Side-chain swaps in a minibinder against a GNAT family acetyltransferase

The target was a GNAT family acetyltransferase from Eubacteriales.

Target sequence: MSVDIRICSSQSDIEAIARLANEIWQEHFTPIIGAGQVAYMVEKFQSVHAIADAVNNQGYRYYMAFENGELIGYCGVQPQQNELFLSKLYLRKDCRGRGISKQLLAEAVAYCKQLGHPSIYLTVNKHNDNTIAIYQRMGFTIDDAVVSDIGNGYVMDDYIMRLLIGKRGK

Starting binder sequence: QLLSFSEVFGELVRMFEEGKSNEEILDFFKEQEVSQEDLYKIRDIFRAFGPNNEVAKRYQDFFAKQ

Modelled complex:
């Protein structure tokens, strides 16, 4: 089965992304914070509203991966001054490990080239070893470490991971 | 006496909604002996639920202190 990737462009596309996002969040976070808290957060964040605002007002673009007419994954990117921000890259659990995330990333790479930006970046918690390893296998490298002191001895530590869209030799 | 991780998360969401100050929230974390590792988990949950709405702005400001 082939996977078709296209750009989110309609209200129904936004609604489909929101439904899949909510499904993924319930799967990931119910074991951690409980079903009640996840349901509350899903309601509170109003995913359809948030995605619509990102697309219509904040310059976000979402790529949608379909298999047999069913949305199975997506990624969200935002052009910034001199780089492309990779905000989200998610797949339905039963669709992971099939190279679909690389296909979604390939669309983001093509967009980054079209914009003339030299790189794609993302932010990740420095302790999230599994996620870091996944992005390293996709060609990202750790570019920077950012530490934010938030008080009472607490800090927020992140890596900036970057994929260079290098100009090829001619 | 100490709350579970899920109860700490729930109380934090309530404190954000009630407009508690950063100092009040950090004092709560200290009282509950919230570990640095648990705080990373909490932020990752808020990050995953979404940028770019008014509710998300408050937690982003809290975690982005300079």

All structures and outcomes below were predicted by computer, and none was measured in an experiment.

Design 1. Arg43→Met + Ile45→Phe was predicted to be deleterious. In the binder's third helix, Met43 still lay against target Met156 but lost arginine's salt bridge to target Asp158 and hydrogen bond to the Asp157 backbone. The larger Phe45 added target Trp25 and Met41 to its partners, while binder Phe49 lost some packing. Lost charge or crowding may have been responsible.

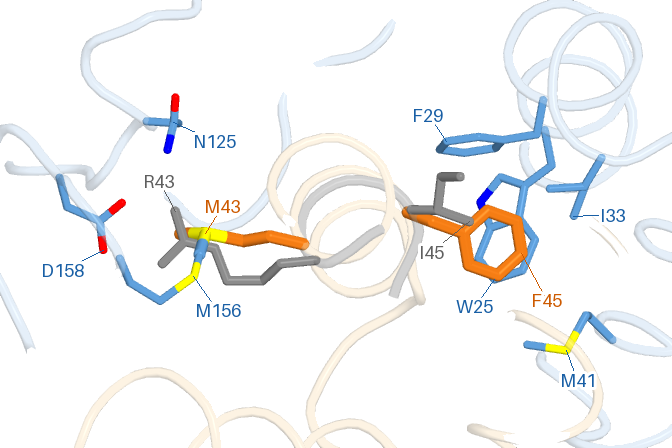
Ile45→Phe + Arg43→Met near target Trp25, Phe29, Met156 and Asp158, with old side chains gray, new ones orange and target residues blue. Dashes in these pictures mark polar contacts in a single prediction; the text goes by what most predictions agree on, which may be fewer bonds.

Design 2. Val13→Met + Phe49→Leu left computed binding essentially unchanged. Met13, in the first helix, met target Tyr40 and Met41 as valine had. Leu49, in the third, retained target Trp25 and Phe45 but no longer reached Phe29, Met41 or Val42, suggesting that this hydrophobic pocket did not have to be completely filled.

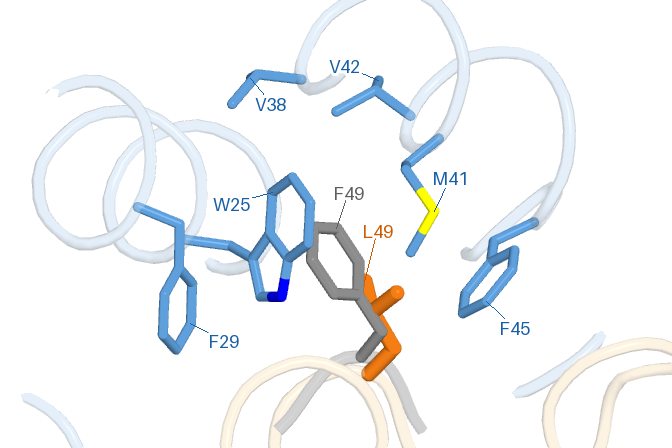
Phe49→Leu among target Trp25, Phe29, Met41, Val42 and Phe45.

Design 3. Ser35→Asn + Glu37→Ser was predicted to be neutral. Loop residue Ser35 had only grazed target Tyr154, and Glu37, in the third helix, had no stable partner on the target. Neither replacement found one, so both positions appeared peripheral.

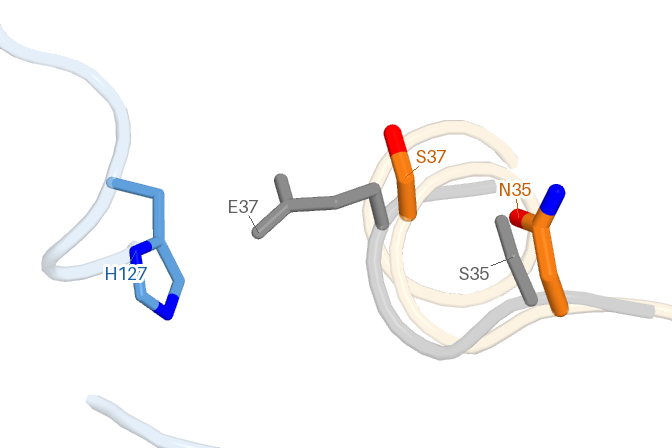
Ser35→Asn + Glu37→Ser, shown with target His127.

Design 4. The calculation was indifferent to Asn52→Ser + Tyr59→Phe. The shorter loop residue Ser52 gave up a hydrogen bond to target Gln58, and Phe59, in the fourth helix, no longer rested on target Phe45. Neither contact seemed essential.

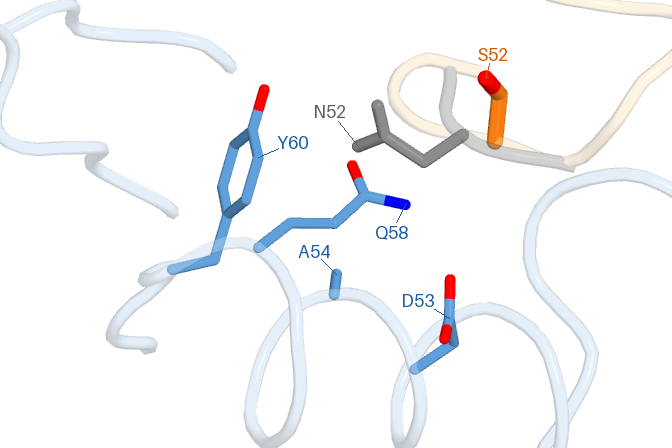
Asn52→Ser near target Gln58 and Tyr60.

Design 5. Computed binding went down with Gln36→Trp + Phe63→Ser. In the third helix, Trp36 spread across target Gly153, Tyr154 and Val155 but lost glutamine's hydrogen bond to the Val155 backbone. In the fourth, the small, polar Ser63 gave up most of the packing against target Met156. Either loss could have outweighed the added aromatic surface.

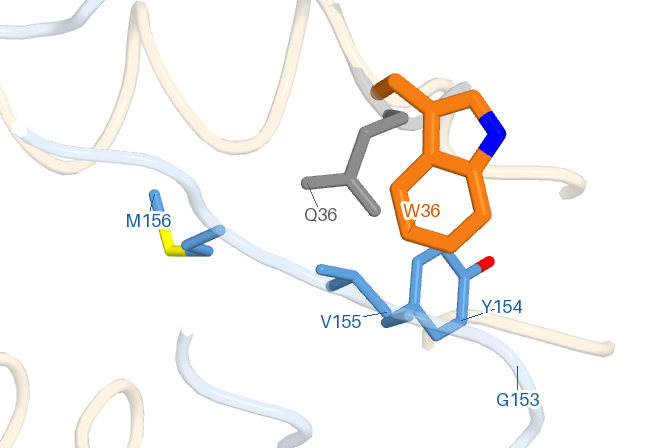
Gln36→Trp beside target Gly153, Tyr154 and Val155.

Design 6. Val34→Leu + Arg43→Trp was predicted to be harmless. Loop residue 34 kept its hydrogen bond to target Tyr154, which came from the binder's backbone. Trp43 stayed against target Met156 but lost the bonds to Asp157 and Asp158. The salt bridge was therefore dispensable in this pairing, perhaps because the broad indole ring compensated through packing.

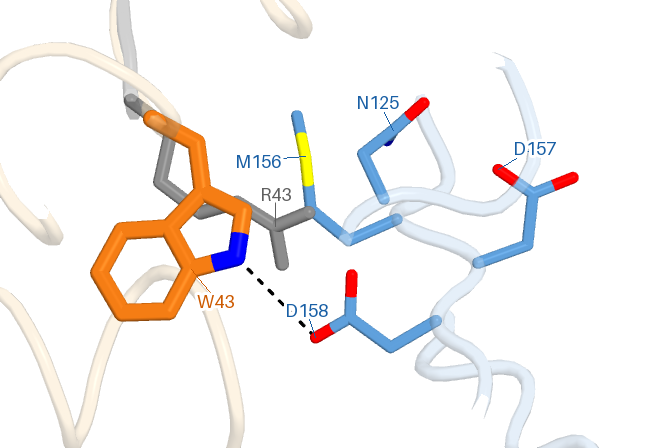
Arg43→Trp near target Met156, Asp157 and Asp158.

Design 7. Glu17→Asp + Gln36→Asn was predicted to be beneficial and became the baseline. Each swap shortened a side chain by one carbon while preserving its polar bonds. Asp17, in the first helix, still bonded to target Tyr40 and Lys44, and Asn36 held the target Val155 backbone while adding contact with Tyr154. Binder Ser6 and Gly10 gained hydrogen bonds to target Gln37, although these had also appeared in the neutral design 2. Shorter, less flexible side chains may have made the same bonds at lower cost.

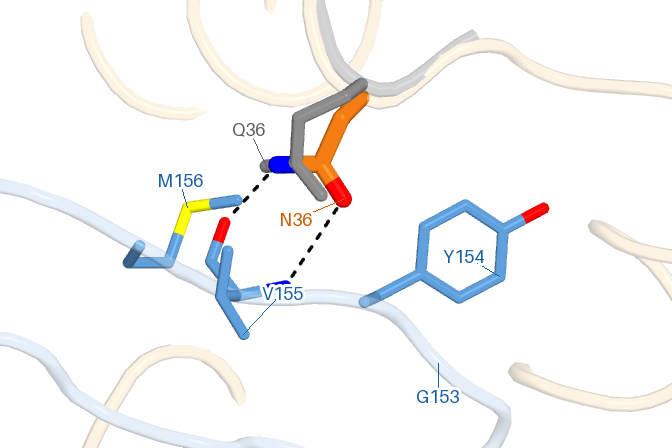
Gln36→Asn beside target Tyr154 and Val155.

Design 8. Arg43→Gln + Phe62→Tyr was strongly disfavored by the calculation. Gln43 remained on target Met156 and hydrogen-bonded to Asn125, but lost the bonds to Asp157 and Asp158. In the fourth helix, Tyr62 lost phenylalanine's light contact with target Ile150. Glutamine offered neither arginine's charge nor tryptophan's breadth, which may have mattered, though the second swap could also have contributed.

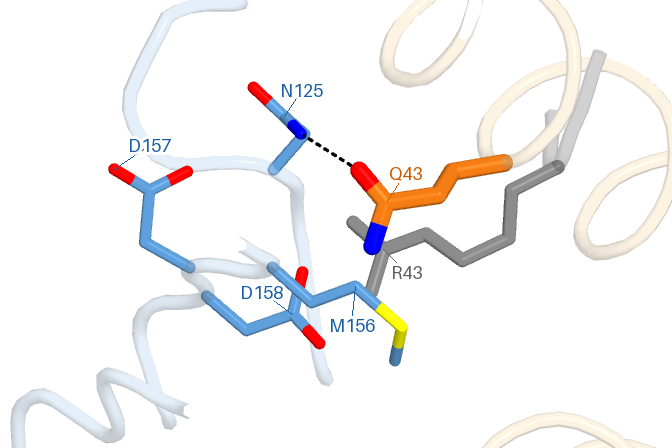
Arg43→Gln near target Asn125, Met156 and Asp158.

Design 9. With Arg43→Val + Phe62→Ser, computed binding fell sharply. The short, uncharged Val43 kept only target Met156, and Ser62 made no lasting contact with the target. As in design 8, the first helix also lost hydrogen bonds to target Gln37. Both designs changed positions 43 and 62 together, so the penalty could not be assigned to either alone.

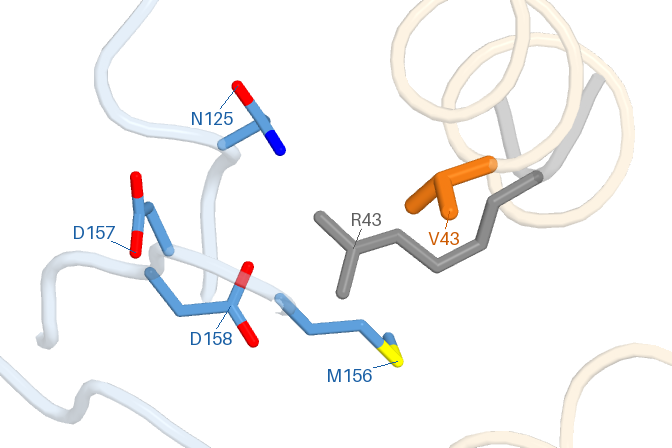
Arg43→Val near target Met156, Asp157 and Asp158.

Design 10. Leu26→Asn + Phe49→Ile was neutral in the calculation. Leu26, in the second helix, had covered target Ile150, Gly151, Asn152 and Tyr154. Asn26 touched Asn152 and hydrogen-bonded to the Ile150 backbone, plausibly trading packing for a polar bond. Ile49, like leucine earlier, kept target Trp25 and Phe45 while releasing Met41 and Val42.

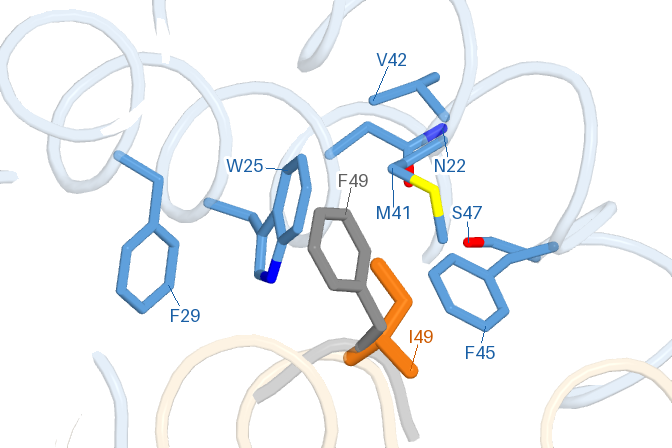
Phe49→Ile among target Trp25, Met41, Val42 and Phe45.

Design 11. Leu39→Met + Gly50→Ala made little difference to computed binding. Met39, in the third helix, packed against target Tyr154 and Met156 just as leucine had, consistent with a site that accepted either hydrophobic chain. Loop residue Ala50 made firmer contact with target Phe45 than glycine had, without a net gain.

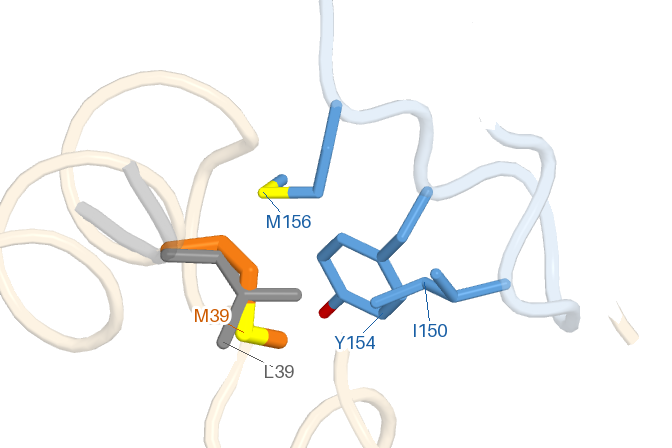
Leu39→Met against target Ile150, Tyr154 and Met156.

Design 12. Lys30→Arg + Asn52→Val was predicted to be harmful. Arg30, in the second helix, reproduced lysine's contacts with target Asn152 and Tyr154. Val52 packed on target Ala54 and Tyr60 but lost the hydrogen bonds to Gln58 and Tyr60, and the first helix lost those to Gln37. Since serine had been tolerated at 52, a branched, nonpolar residue may have suited this loop poorly, although the swap was not tested alone.

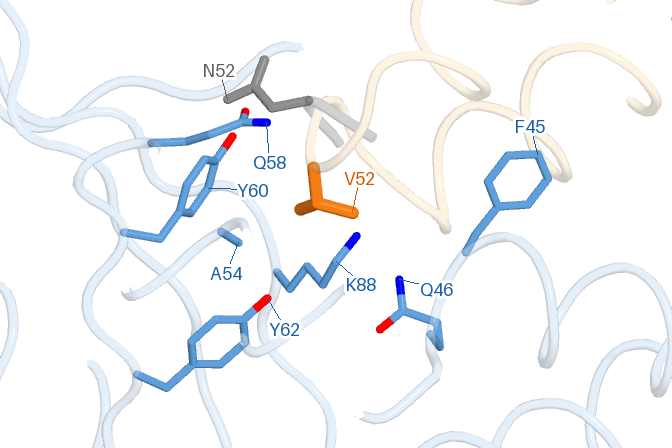
Asn52→Val near target Ala54, Gln58 and Tyr60.

Design 13. Phe9→Leu + Leu26→Ala was predicted to be severely deleterious. Phe9, in the first helix, had packed against target Ile33 and Met41, and Leu26 against the target's Ile150–Tyr154 segment. The variant could not be placed on the target with confidence, so its contacts were unknown. Shrinking hydrophobic side chains at separate sites may have removed too much support, and alanine could not form the side-chain bond that Asn26 had made.

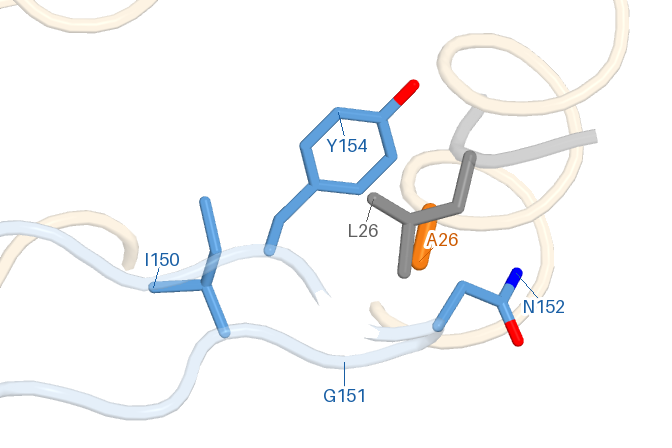
Leu26→Ala beside target Ile150, Gly151, Asn152 and Tyr154.

Design 14. Computed binding held steady with Phe5→Met + Ala48→Ile. In the first helix, Met5 only brushed target Ile32 and Ile33, where phenylalanine had packed. In the third, Ile48 pressed against target Trp25, Phe29 and Tyr90 but lost alanine's backbone hydrogen bonds to Trp25 and Lys88. The gains and losses may have cancelled.

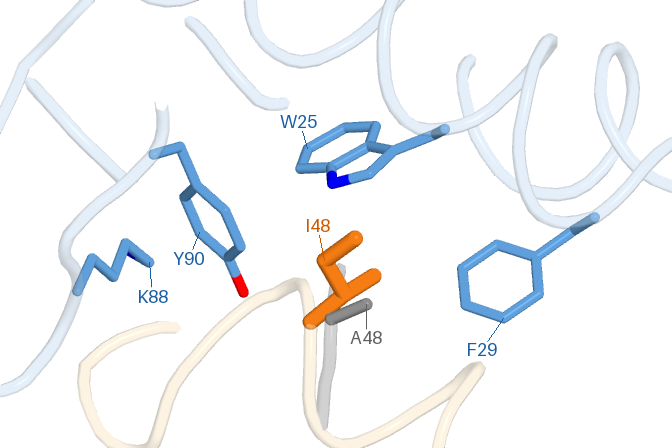
Ala48→Ile among target Trp25, Phe29, Lys88 and Tyr90.

Design 15. The calculation disfavored Asp17→Asn + Phe49→Tyr. Asn17 kept the hydrogen bond to target Tyr40 but, being uncharged, lost the salt bridge to Lys44. Tyr49 retained target Trp25 and Met41 and exchanged Val42 and Phe45 for Gln46. The lost charge or a hydroxyl in a hydrophobic pocket could explain the decline. Notably, both tolerated replacements at 49 had kept contact with target Phe45.

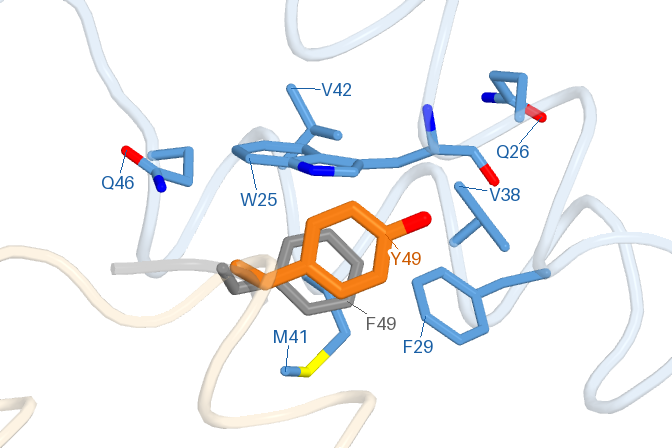
Phe49→Tyr near target Trp25, Met41, Val42 and Gln46.

Design 16. Computed binding went up with Phe29→Leu + Arg43→Lys, and both swaps entered the baseline. Leu29, in the second helix, preserved the packing and backbone hydrogen bond with target Tyr154. Lys43 lost the bond to the target Asp157 backbone but kept the Met156 contact and Asp158 salt bridge. Binder Tyr40 gained hydrogen bonds to target Asp158, and binder Arg47 to target Thr123. The slimmer cation may have let these neighbors settle, though Leu29 could share the credit.

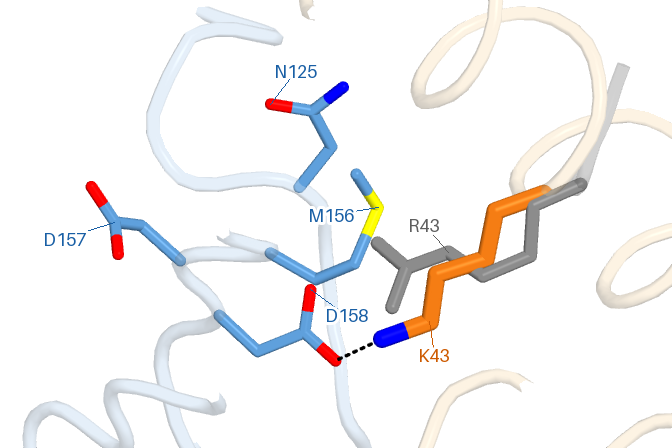
Arg43→Lys near target Met156, Asp157 and Asp158.

Design 17. Pro51→Gly + Val55→Phe was predicted to be helpful and was carried forward. Loop residue Gly51 lost proline's backbone hydrogen bond to target Tyr60, while Phe55, in the fourth helix, set a larger side chain against the same target Lys44 and Phe45. Binder Asn52 and Asn53 gained packing on target Gln58 and Phe45, respectively. A more flexible loop or broader aromatic contact may have helped. The gain came despite binder Ser6 losing its hydrogen bonds to target Ile33 and Gln37, so those were apparently not required.

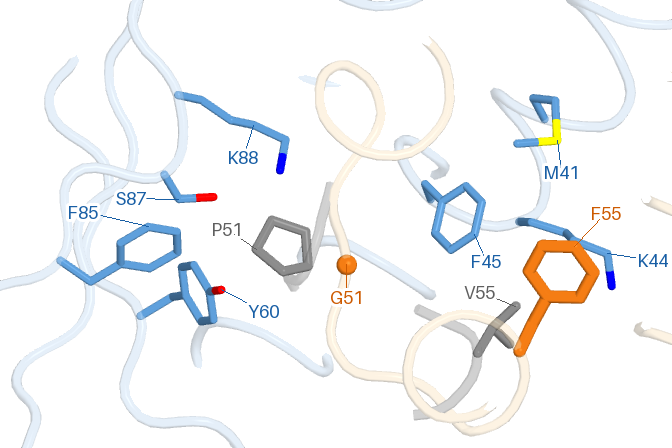
Val55→Phe + Pro51→Gly near target Lys44, Phe45, Tyr60 and Lys88.

Design 17 was the best overall, with a confidently modelled interface and predicted binding far above that of the starting binder. It combined Glu17→Asp + Phe29→Leu + Gln36→Asn + Arg43→Lys + Pro51→Gly + Val55→Phe.

Final binder sequence: QLLSFSEVFGELVRMFDEGKSNEEILDFLKEQEVSNEDLYKIKDIFRAFGGNNEFAKRYQDFFAKQ

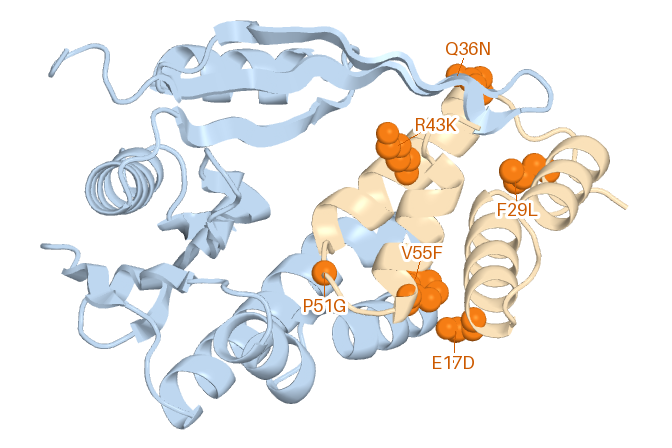
The final complex, with the target pale blue, the binder pale orange and side chains that differ from the start as orange spheres.

The predictions favored hydrophobic coverage of the target's helical face, formed by Trp25, Phe29, Ile33, Met41 and Phe45. Binder Phe9, Ile45, Phe46, Ala48, Phe49 and Phe55 supplied it, and position 49 also accepted leucine or isoleucine. At the edge of this face, the calculation favored a short acidic residue at binder position 17, paired with target Tyr40 and Lys44.

Along the target's Ile150–Asp158 segment, the predictions favored mixed chemistry. Binder Leu26, Leu29, Leu39 and Phe63 provided packing, and Asn36 bonded to the target backbone. Binder Tyr40, Lys43 and Arg47 gathered around target Asp158. Position 43 fared best with lysine, although tryptophan was tolerated in place of arginine.

The combinations most disfavored were glutamine or valine at binder position 43 with replacement of Phe62, and simultaneous shrinking of Phe9 and Leu26. Smaller predicted penalties accompanied Met43 with Phe45, Trp36 with Ser63, Arg30 with Val52, and Asn17 with Tyr49. Because every swap was made in a pair, these preferences apply most securely to the combinations tested.